# Fitting a minibinder to a putative pyridoxamine 5'-phosphate oxidase domain

Target, a Chloroflexota protein containing this putative domain: MTTSALSVEALEQIARRVLAGEQFGVLATAVGGHLHTATILFAETQEWELVHVIRPATLKAQMSAASPRVAFQVDNRSAVAADRTAFTRLSFEGTLRRVPRDHPDWQRYHDVFAAKFPFGATLLRSPEVDIYVLTPERVRIAVGAHPPMDIAIPPPRPTDSPSSS

Starting binder, 90 residues: SSEENDEEIRRIEREILAVAEELRAAIAAGDKERAEELIDQLTRLIAELFRRVKRSRDPELRRKVAALIEAFFKFLGGGSVDRVIKIARS

Predicted starting complex, target first:
């Protein structure tokens, strides 16, 4: 990046503040030509993953099981109300997958969600819900009227190898 | 101000009651699509309570909001929406 109004580090800091300050966003799922949007809670990881707690019986969960490529958007509209120059949108594209209770990462994602939501641990004791994680392939940020810019996503952690078998 | 924020919290609680009552009706009717729409609305309202309760200095209001948020999370986990309604009415 040669010159811009905002540095990479500044964009990352803005994105982190938006994620920390917001509690929900819009998940977009698609199967074939059918589209669905739903408002869901999220908790963010250091690796730009989004942790969701969803009932598997819901339409969004069923659609993501059939076609796991999803989009998610969060904005700070409520927090910045009248200051359009601070209005910021984050767009995630990636894969949403269920993380079963016996998965070695389940506890880590549980702790991420419970740290953000005081009653998240209570929710996660229920057998009616599962953890779903959006693993990002692309994260974009748009600050005010500036064109959207990509946020650099670090590679996956070495201990979280995707199933390559 | 703190007082203005507390009044907005009370307004949001009234909206939660209305949405939760409609959600109970949608669940009873087996209308899954409508129920999901109402859960989306409830999620937005609960998230706004998360934001605003941090700015409240009224201990009773803070306790009610905490109970309401807890009831919402229990509902998401398979519990009844009736607890949400009961707390919102109080």
């Amino acid at each position: 990046m040669t010159t811009s109004a905002l540095s990479v580090e500044a964009l990352e800091q803005i994105a982190r503040r938006v994620l920390a300050g917001e509690q929900f966003g819009v998940l977009a799922t698609a199967v074939g030509g059918h589209l669905h949007t739903a408002t869901i809670l999220f908790a963010e990881t250091q690796e730009w993953e989004l942790v969701h707690v969803i009932r598997p019986a819901t339409l969004k969960a069923q659609m993501s099981a059939a076609s796991p490529r999803v989009a998610f958007q969060v904005d700070n509209r409520s927090a910045v109300a009248a200051d359009r120059t601070a209005f910021t949108r984050l767009s995630f594209e990636g894969t949403l997958r269920r993380v079963p209770r016996d998965h070695p990462d389940w506890q880590r994602y549980h702790d991420v969600f419970a740290a953000k939501f005081p009653f998240g641990a209570t929710l996660l004791r229920s057998p009616e819900v599962d953890i779903y994680v959006l693993t990002p392939e692309r994260v974009r940020i748009a600050v005010g009227a500036h064109p959207p810019m990509d946020i650099a996503i670090p590679p996956p952690r070495p201990t979280d190898s995707p199933s390559s078998s | 101000s703190s007082e203005e924020n507390d009044e907005e919290i009370r307004r949001i609680e009234r909206e939660i009651l209305a949405v939760a009552e409609e959600l109970r009706a949608a669940i009873a009717a087996g209308d899954k699509e409508r129920a999901e729409e109402l859960i989306d609305q409830l999620t937005r309202l609960i998230a706004e309570l998360f934001r605003r309760v941090k700015r409240s200095r009224d201990p009773e209001l803070r306790r009610k909001v905490a109970a309401l948020i807890e009831a919402f999370f229990k509902f998401l986990g398979g519990g009844s929406v009736d607890r949400v309604i009961k707390i919102a009415r109080s």

The target site includes nonpolar F24, L41, F117, P118, F119 and L123, along with basic R55 and K60. The binder meets it with helices 2 and 3. All structures are predicted, and the binding outcomes are computed from them rather than measured. Each variant is built on and compared with the template, the best design so far.

## Around the target's F119

Q: What does F73→I do in binder helix 3?

A: The variant is expected to be a much stronger binder and becomes the template. F73 lies against the target's L41, F113, F117, F119, G120 and L123, whereas I73 touches F119, T122 and L123. The binder shifts, and its E36 and D40 gain salt bridges to target K60. The smaller side chain may permit a better overall seating.

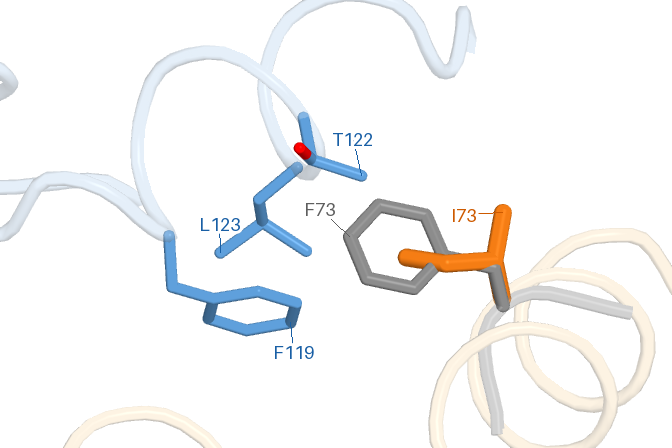
F73→I near F119, T122 and L123, with the old binder laid onto the new pose, the old side chain gray, the new orange and target residues blue. Here and below, any dashes link polar atoms that lie close in one sampled model; some don't hold up in repeat predictions, and the text doesn't count them.

Q: What about A18→S in helix 1 with D58→N in a binder loop?

A: The pair is predicted to be tolerated, with no real change, so the template stays. Neither position keeps contact with the target before or after, which probably explains the indifference.

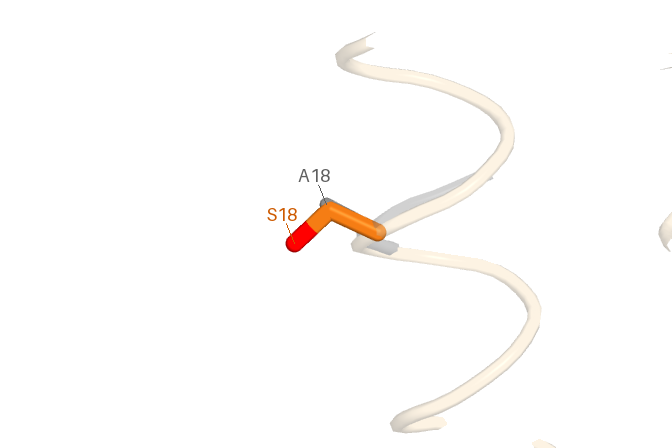
A18→S, with no target residue near enough to draw.

Q: How does F50→M in helix 2 fare with A66→R in helix 3?

A: Together they are predicted to be severely damaging. F50 rests on the target's P118 and F119, but M50 meets Q23 and F24 in a shifted pose lacking both K60 salt bridges. Losing the ring may unseat the helix, though R66 cannot be excused just because it makes no steady contact.

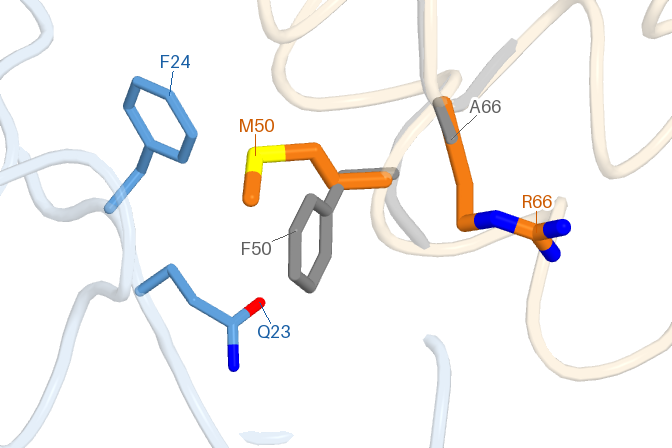
F50→M and A66→R with target Q23 and F24, the old binder laid onto the new pose.

## Around the target's R55 and K60

Q: What follows from E36→D in helix 2?

A: It is predicted to be tolerated, about level with the template, which is kept. E36 touches the target's T58 and L59, hydrogen-bonds to the L59 and K60 backbone, and pairs with K60's charge. The shorter D36 keeps T58 and pairs with R55 instead, so one salt bridge seems to substitute for another.

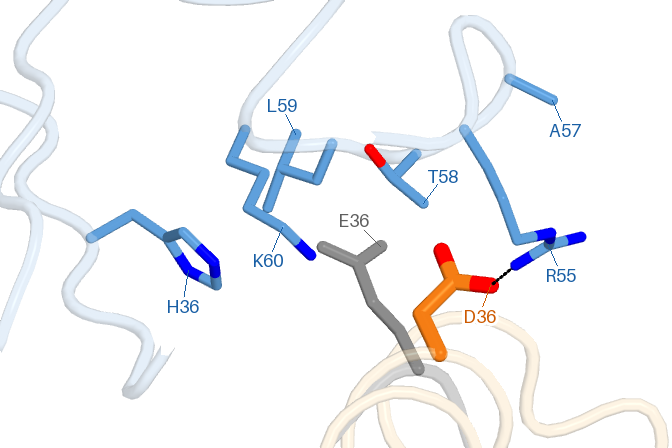
E36→D beside target R55, T58, L59 and K60.

Q: And E33→Q, E36→Q and F50→L, all in helix 2?

A: This variant is expected to be a far weaker binder, and no reliable pose emerges. It alters E33's contact with target L59, neutralizes K60's partner E36, and removes the ring beside P118 and F119. Any of these could contribute.

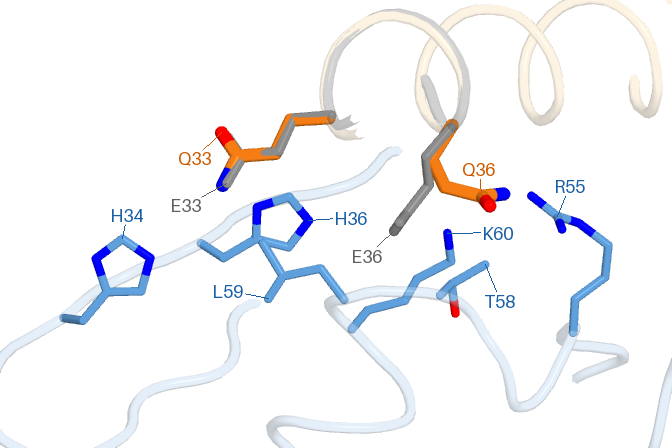
E36→Q and E33→Q near target T58, L59 and K60, the variant laid onto the template's pose.

Q: How does I39→E in helix 2 combine with F50→L?

A: The combination is predicted to be strongly damaging. Like I39, E39 lies against target R55, and it adds a salt bridge. However, L50 keeps F119 without P118, and binder I46 and I69 lose F119. Thinner packing there plausibly outweighs the new charge pair.

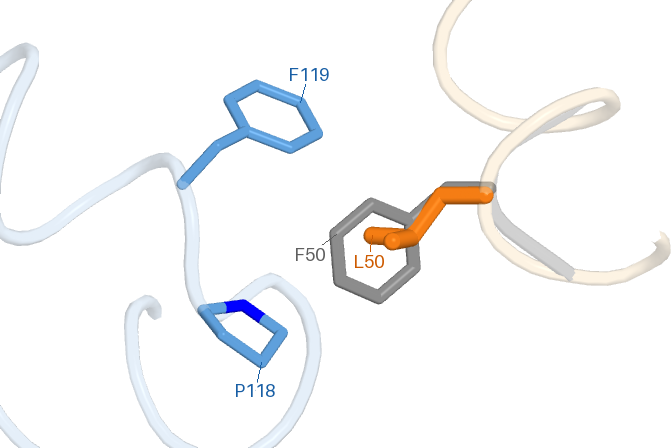
F50→L beside target P118 and F119, the old binder laid onto the new pose.

Q: What happens with E36→Q and, in helix 3, L76→F?

A: A much weaker binder is expected, with no dependable placement. Glutamine cannot form E36's salt bridge to target K60, and phenylalanine adds bulk where L76 only grazes the target's R55, L123 and E128. Their effects cannot be separated.

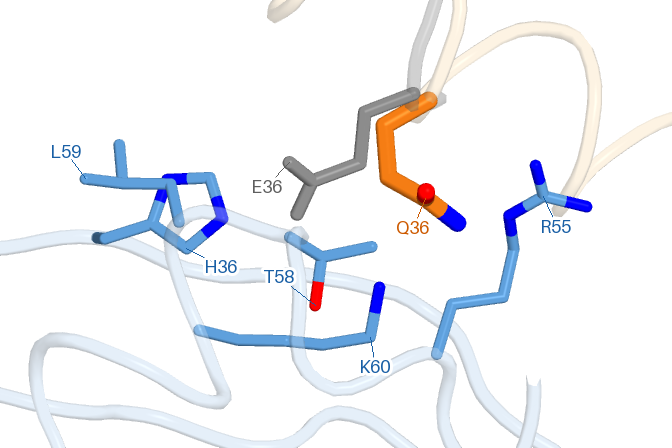
E36→Q near target R55, T58, L59 and K60.

Q: Where do I39→V and D40→H in helix 2 lead?

A: They are predicted to be highly damaging, leaving the pose uncertain. Valine shortens the side chain touching target R55, while histidine removes an acid paired with K60. Either may loosen this edge.

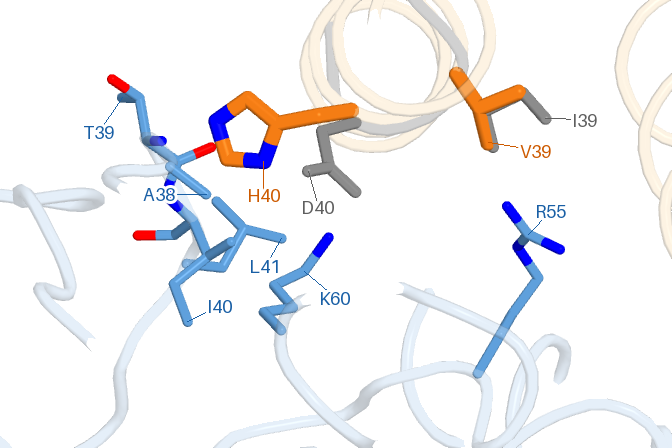
D40→H and I39→V near target T39, R55 and K60, the variant laid onto the template's pose.

## Helix 2 across the target's F24, L41 and F119

Q: What is the effect of R44→I, E48→Q and F50→E?

A: The trio is predicted to be advantageous and becomes the template. I44 gives up R44's hydrogen bond to the target's T39 backbone but still covers F24, T39 and L41, a largely nonpolar strand surface. Q48 brushes F24, where E48 has no steady contact. E50 preserves packing with P118 and F119 and adds a hydrogen bond to F119's backbone, so a ring is not essential here. Binder T43 and A47 also gain packing. No single mutation can take the credit.

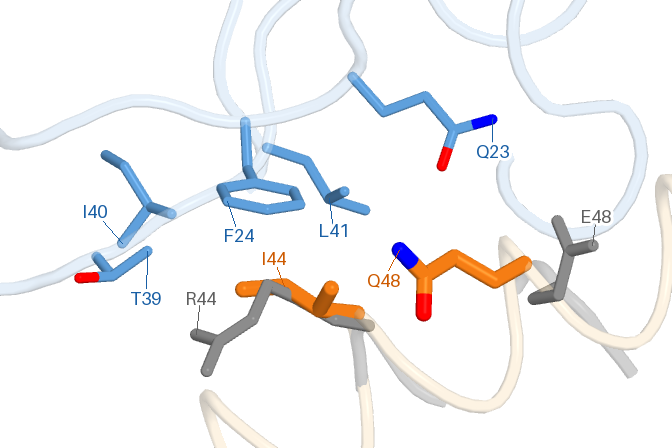
R44→I and E48→Q beside target F24, T39 and L41.

Q: What comes of I44→E, A47→F and R51→Q?

A: The result is expected to be a far weaker binder. E44 puts charge beside target F24 and loses L41. F47 adds L123 to A47's contacts with L41, F117 and F119, while position 51 remains marginal. Binder T43 loses F119 and E50 loses P118, suggesting that the large ring disturbs its neighbors, though the new charge may also cost.

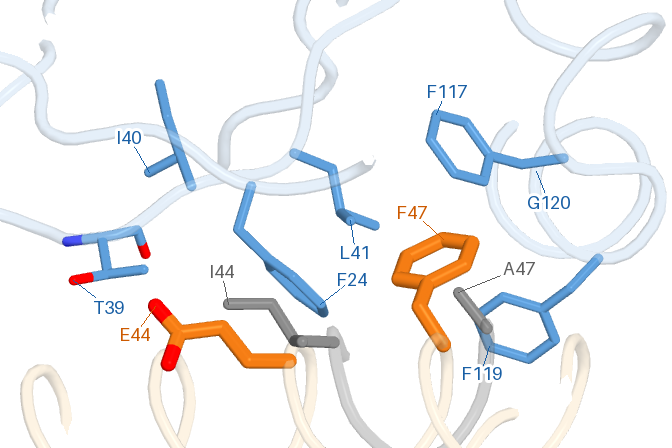
A47→F and I44→E among target F24, L41, F117 and F119.

Q: How do I46→L, Q48→Y and E50→K fare?

A: They are predicted to be very damaging, and the binder has no convincing pose. Leucine reshapes a contact with target F119, tyrosine adds bulk near F24, and lysine cannot accept a backbone hydrogen bond as E50 can. That last loss is a plausible but unisolated cause.

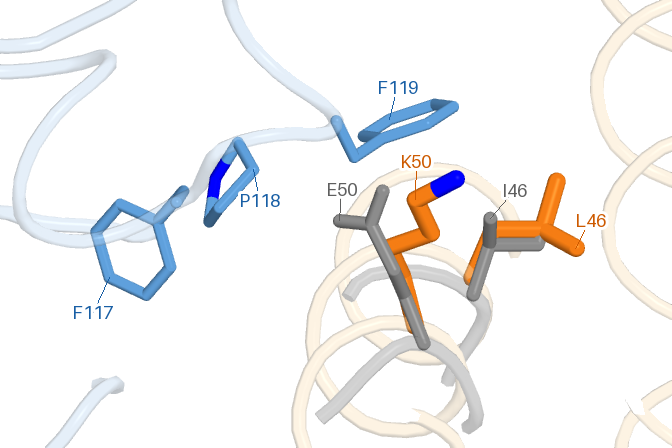
E50→K and I46→L near target F117, P118 and F119.

## The target's basic edge and its neighbors

Q: What does E36→F do alone?

A: It is predicted to be severely damaging. F36 lies against the target's R55, A57 and T58, but forfeits the K60 salt bridge and L59 backbone hydrogen bond. Binder I69 and I73 also lose packing. Since aspartate is tolerated, negative charge appears to matter more here than contact area.

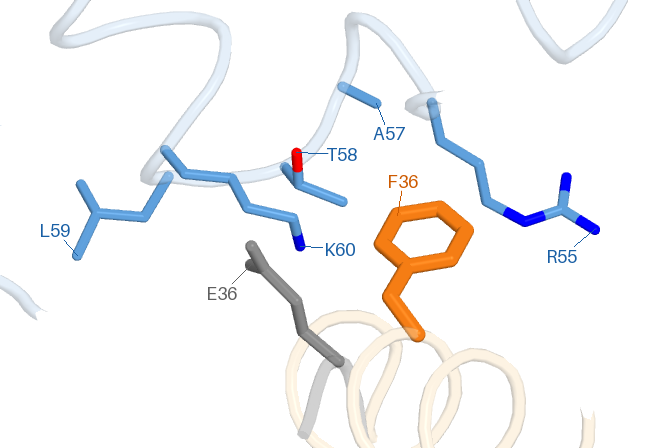
E36→F beside target R55, A57, T58 and K60.

Q: What about E36→T, I44→L and E50→L?

A: Expect a much weaker binder, with no trustworthy pose. The mutations remove an acid facing target K60, reshape the contact with F24 and L41, and eliminate the side-chain hydrogen bond to F119. Their individual costs are unknown.

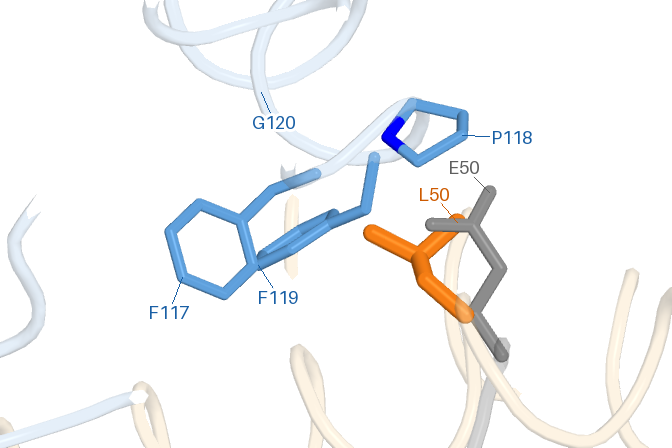
E50→L near target P118 and F119, the variant laid onto the template's pose.

Q: How does D40→W fare with E70→W in helix 3?

A: The pair is predicted to be highly damaging, and no clear binding pose is found. D40 pairs with target K60 and E70 with target R125. Tryptophans remove both salt bridges and may crowd the interface.

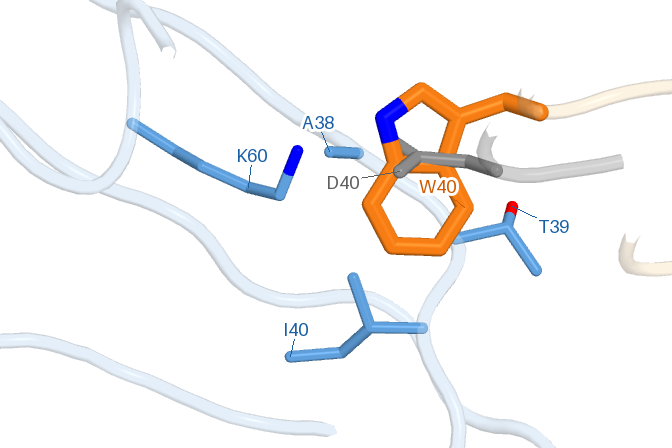
D40→W near target A38, T39, I40 and K60.

Q: What results from I39→E with L76→M?

A: This variant is expected to be a stronger binder and becomes the template. E39 again adds a salt bridge to target R55. Where L76 makes only glancing contact, flexible M76 settles against R55 and L123, and its backbone hydrogen-bonds to R55. These gains apparently outweigh some lost helix 2 packing on L41 and F119. I39→E also appears in the damaging pair with F50→L, so its context seems to matter.

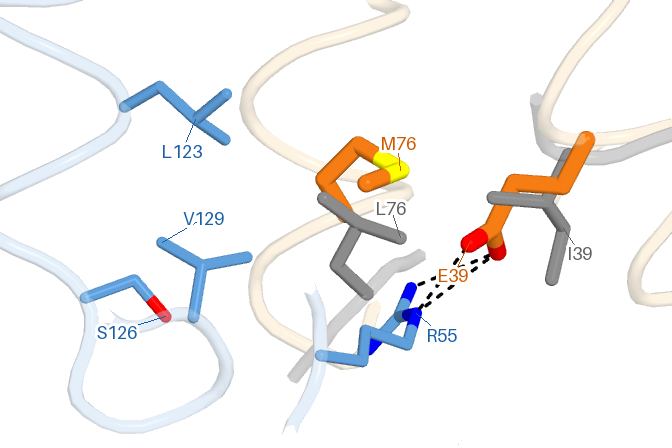
L76→M and I39→E beside target R55 and L123.

## What the target wants

The best design carries I39→E, R44→I, E48→Q, F50→E, F73→I and L76→M. It has a confidently modelled interface and is expected to be a far stronger binder than the start.

Its sequence: SSEENDEEIRRIEREILAVAEELRAAIAAGDKERAEELEDQLTILIAQLERRVKRSRDPELRRKVAALIEAFIKFMGGGSVDRVIKIARS

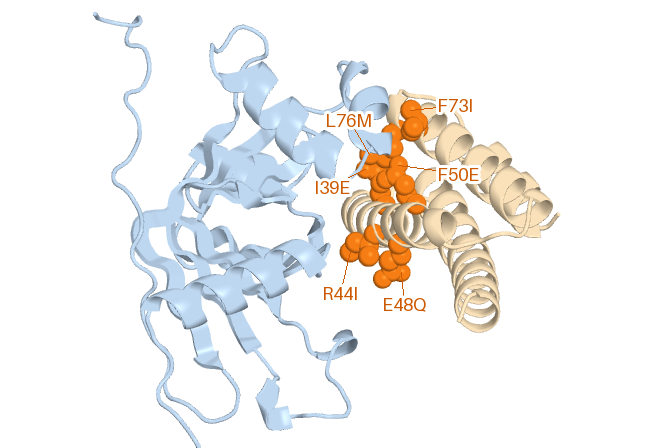
The final complex, target pale blue and binder pale orange, with side chains that differ from the start as orange spheres.

The predictions favor acids at binder positions 36, 39 and 40, facing the target's R55 and K60. They favor compact packing over the target's F24, L41, F117 and F119, supplied by binder T43, I44, I46 and A47, with glutamate at 50 reaching F119's backbone. In helix 3, they prefer isoleucine to phenylalanine at 73, and the best design has methionine at 76 against target R55 and L123.

Avoid removing the charge at 36. Variants that lose D40, add rings at 47 or 76, or put leucine, methionine or lysine at 50 also fare poorly in the predictions, though each carries other mutations that may share the blame.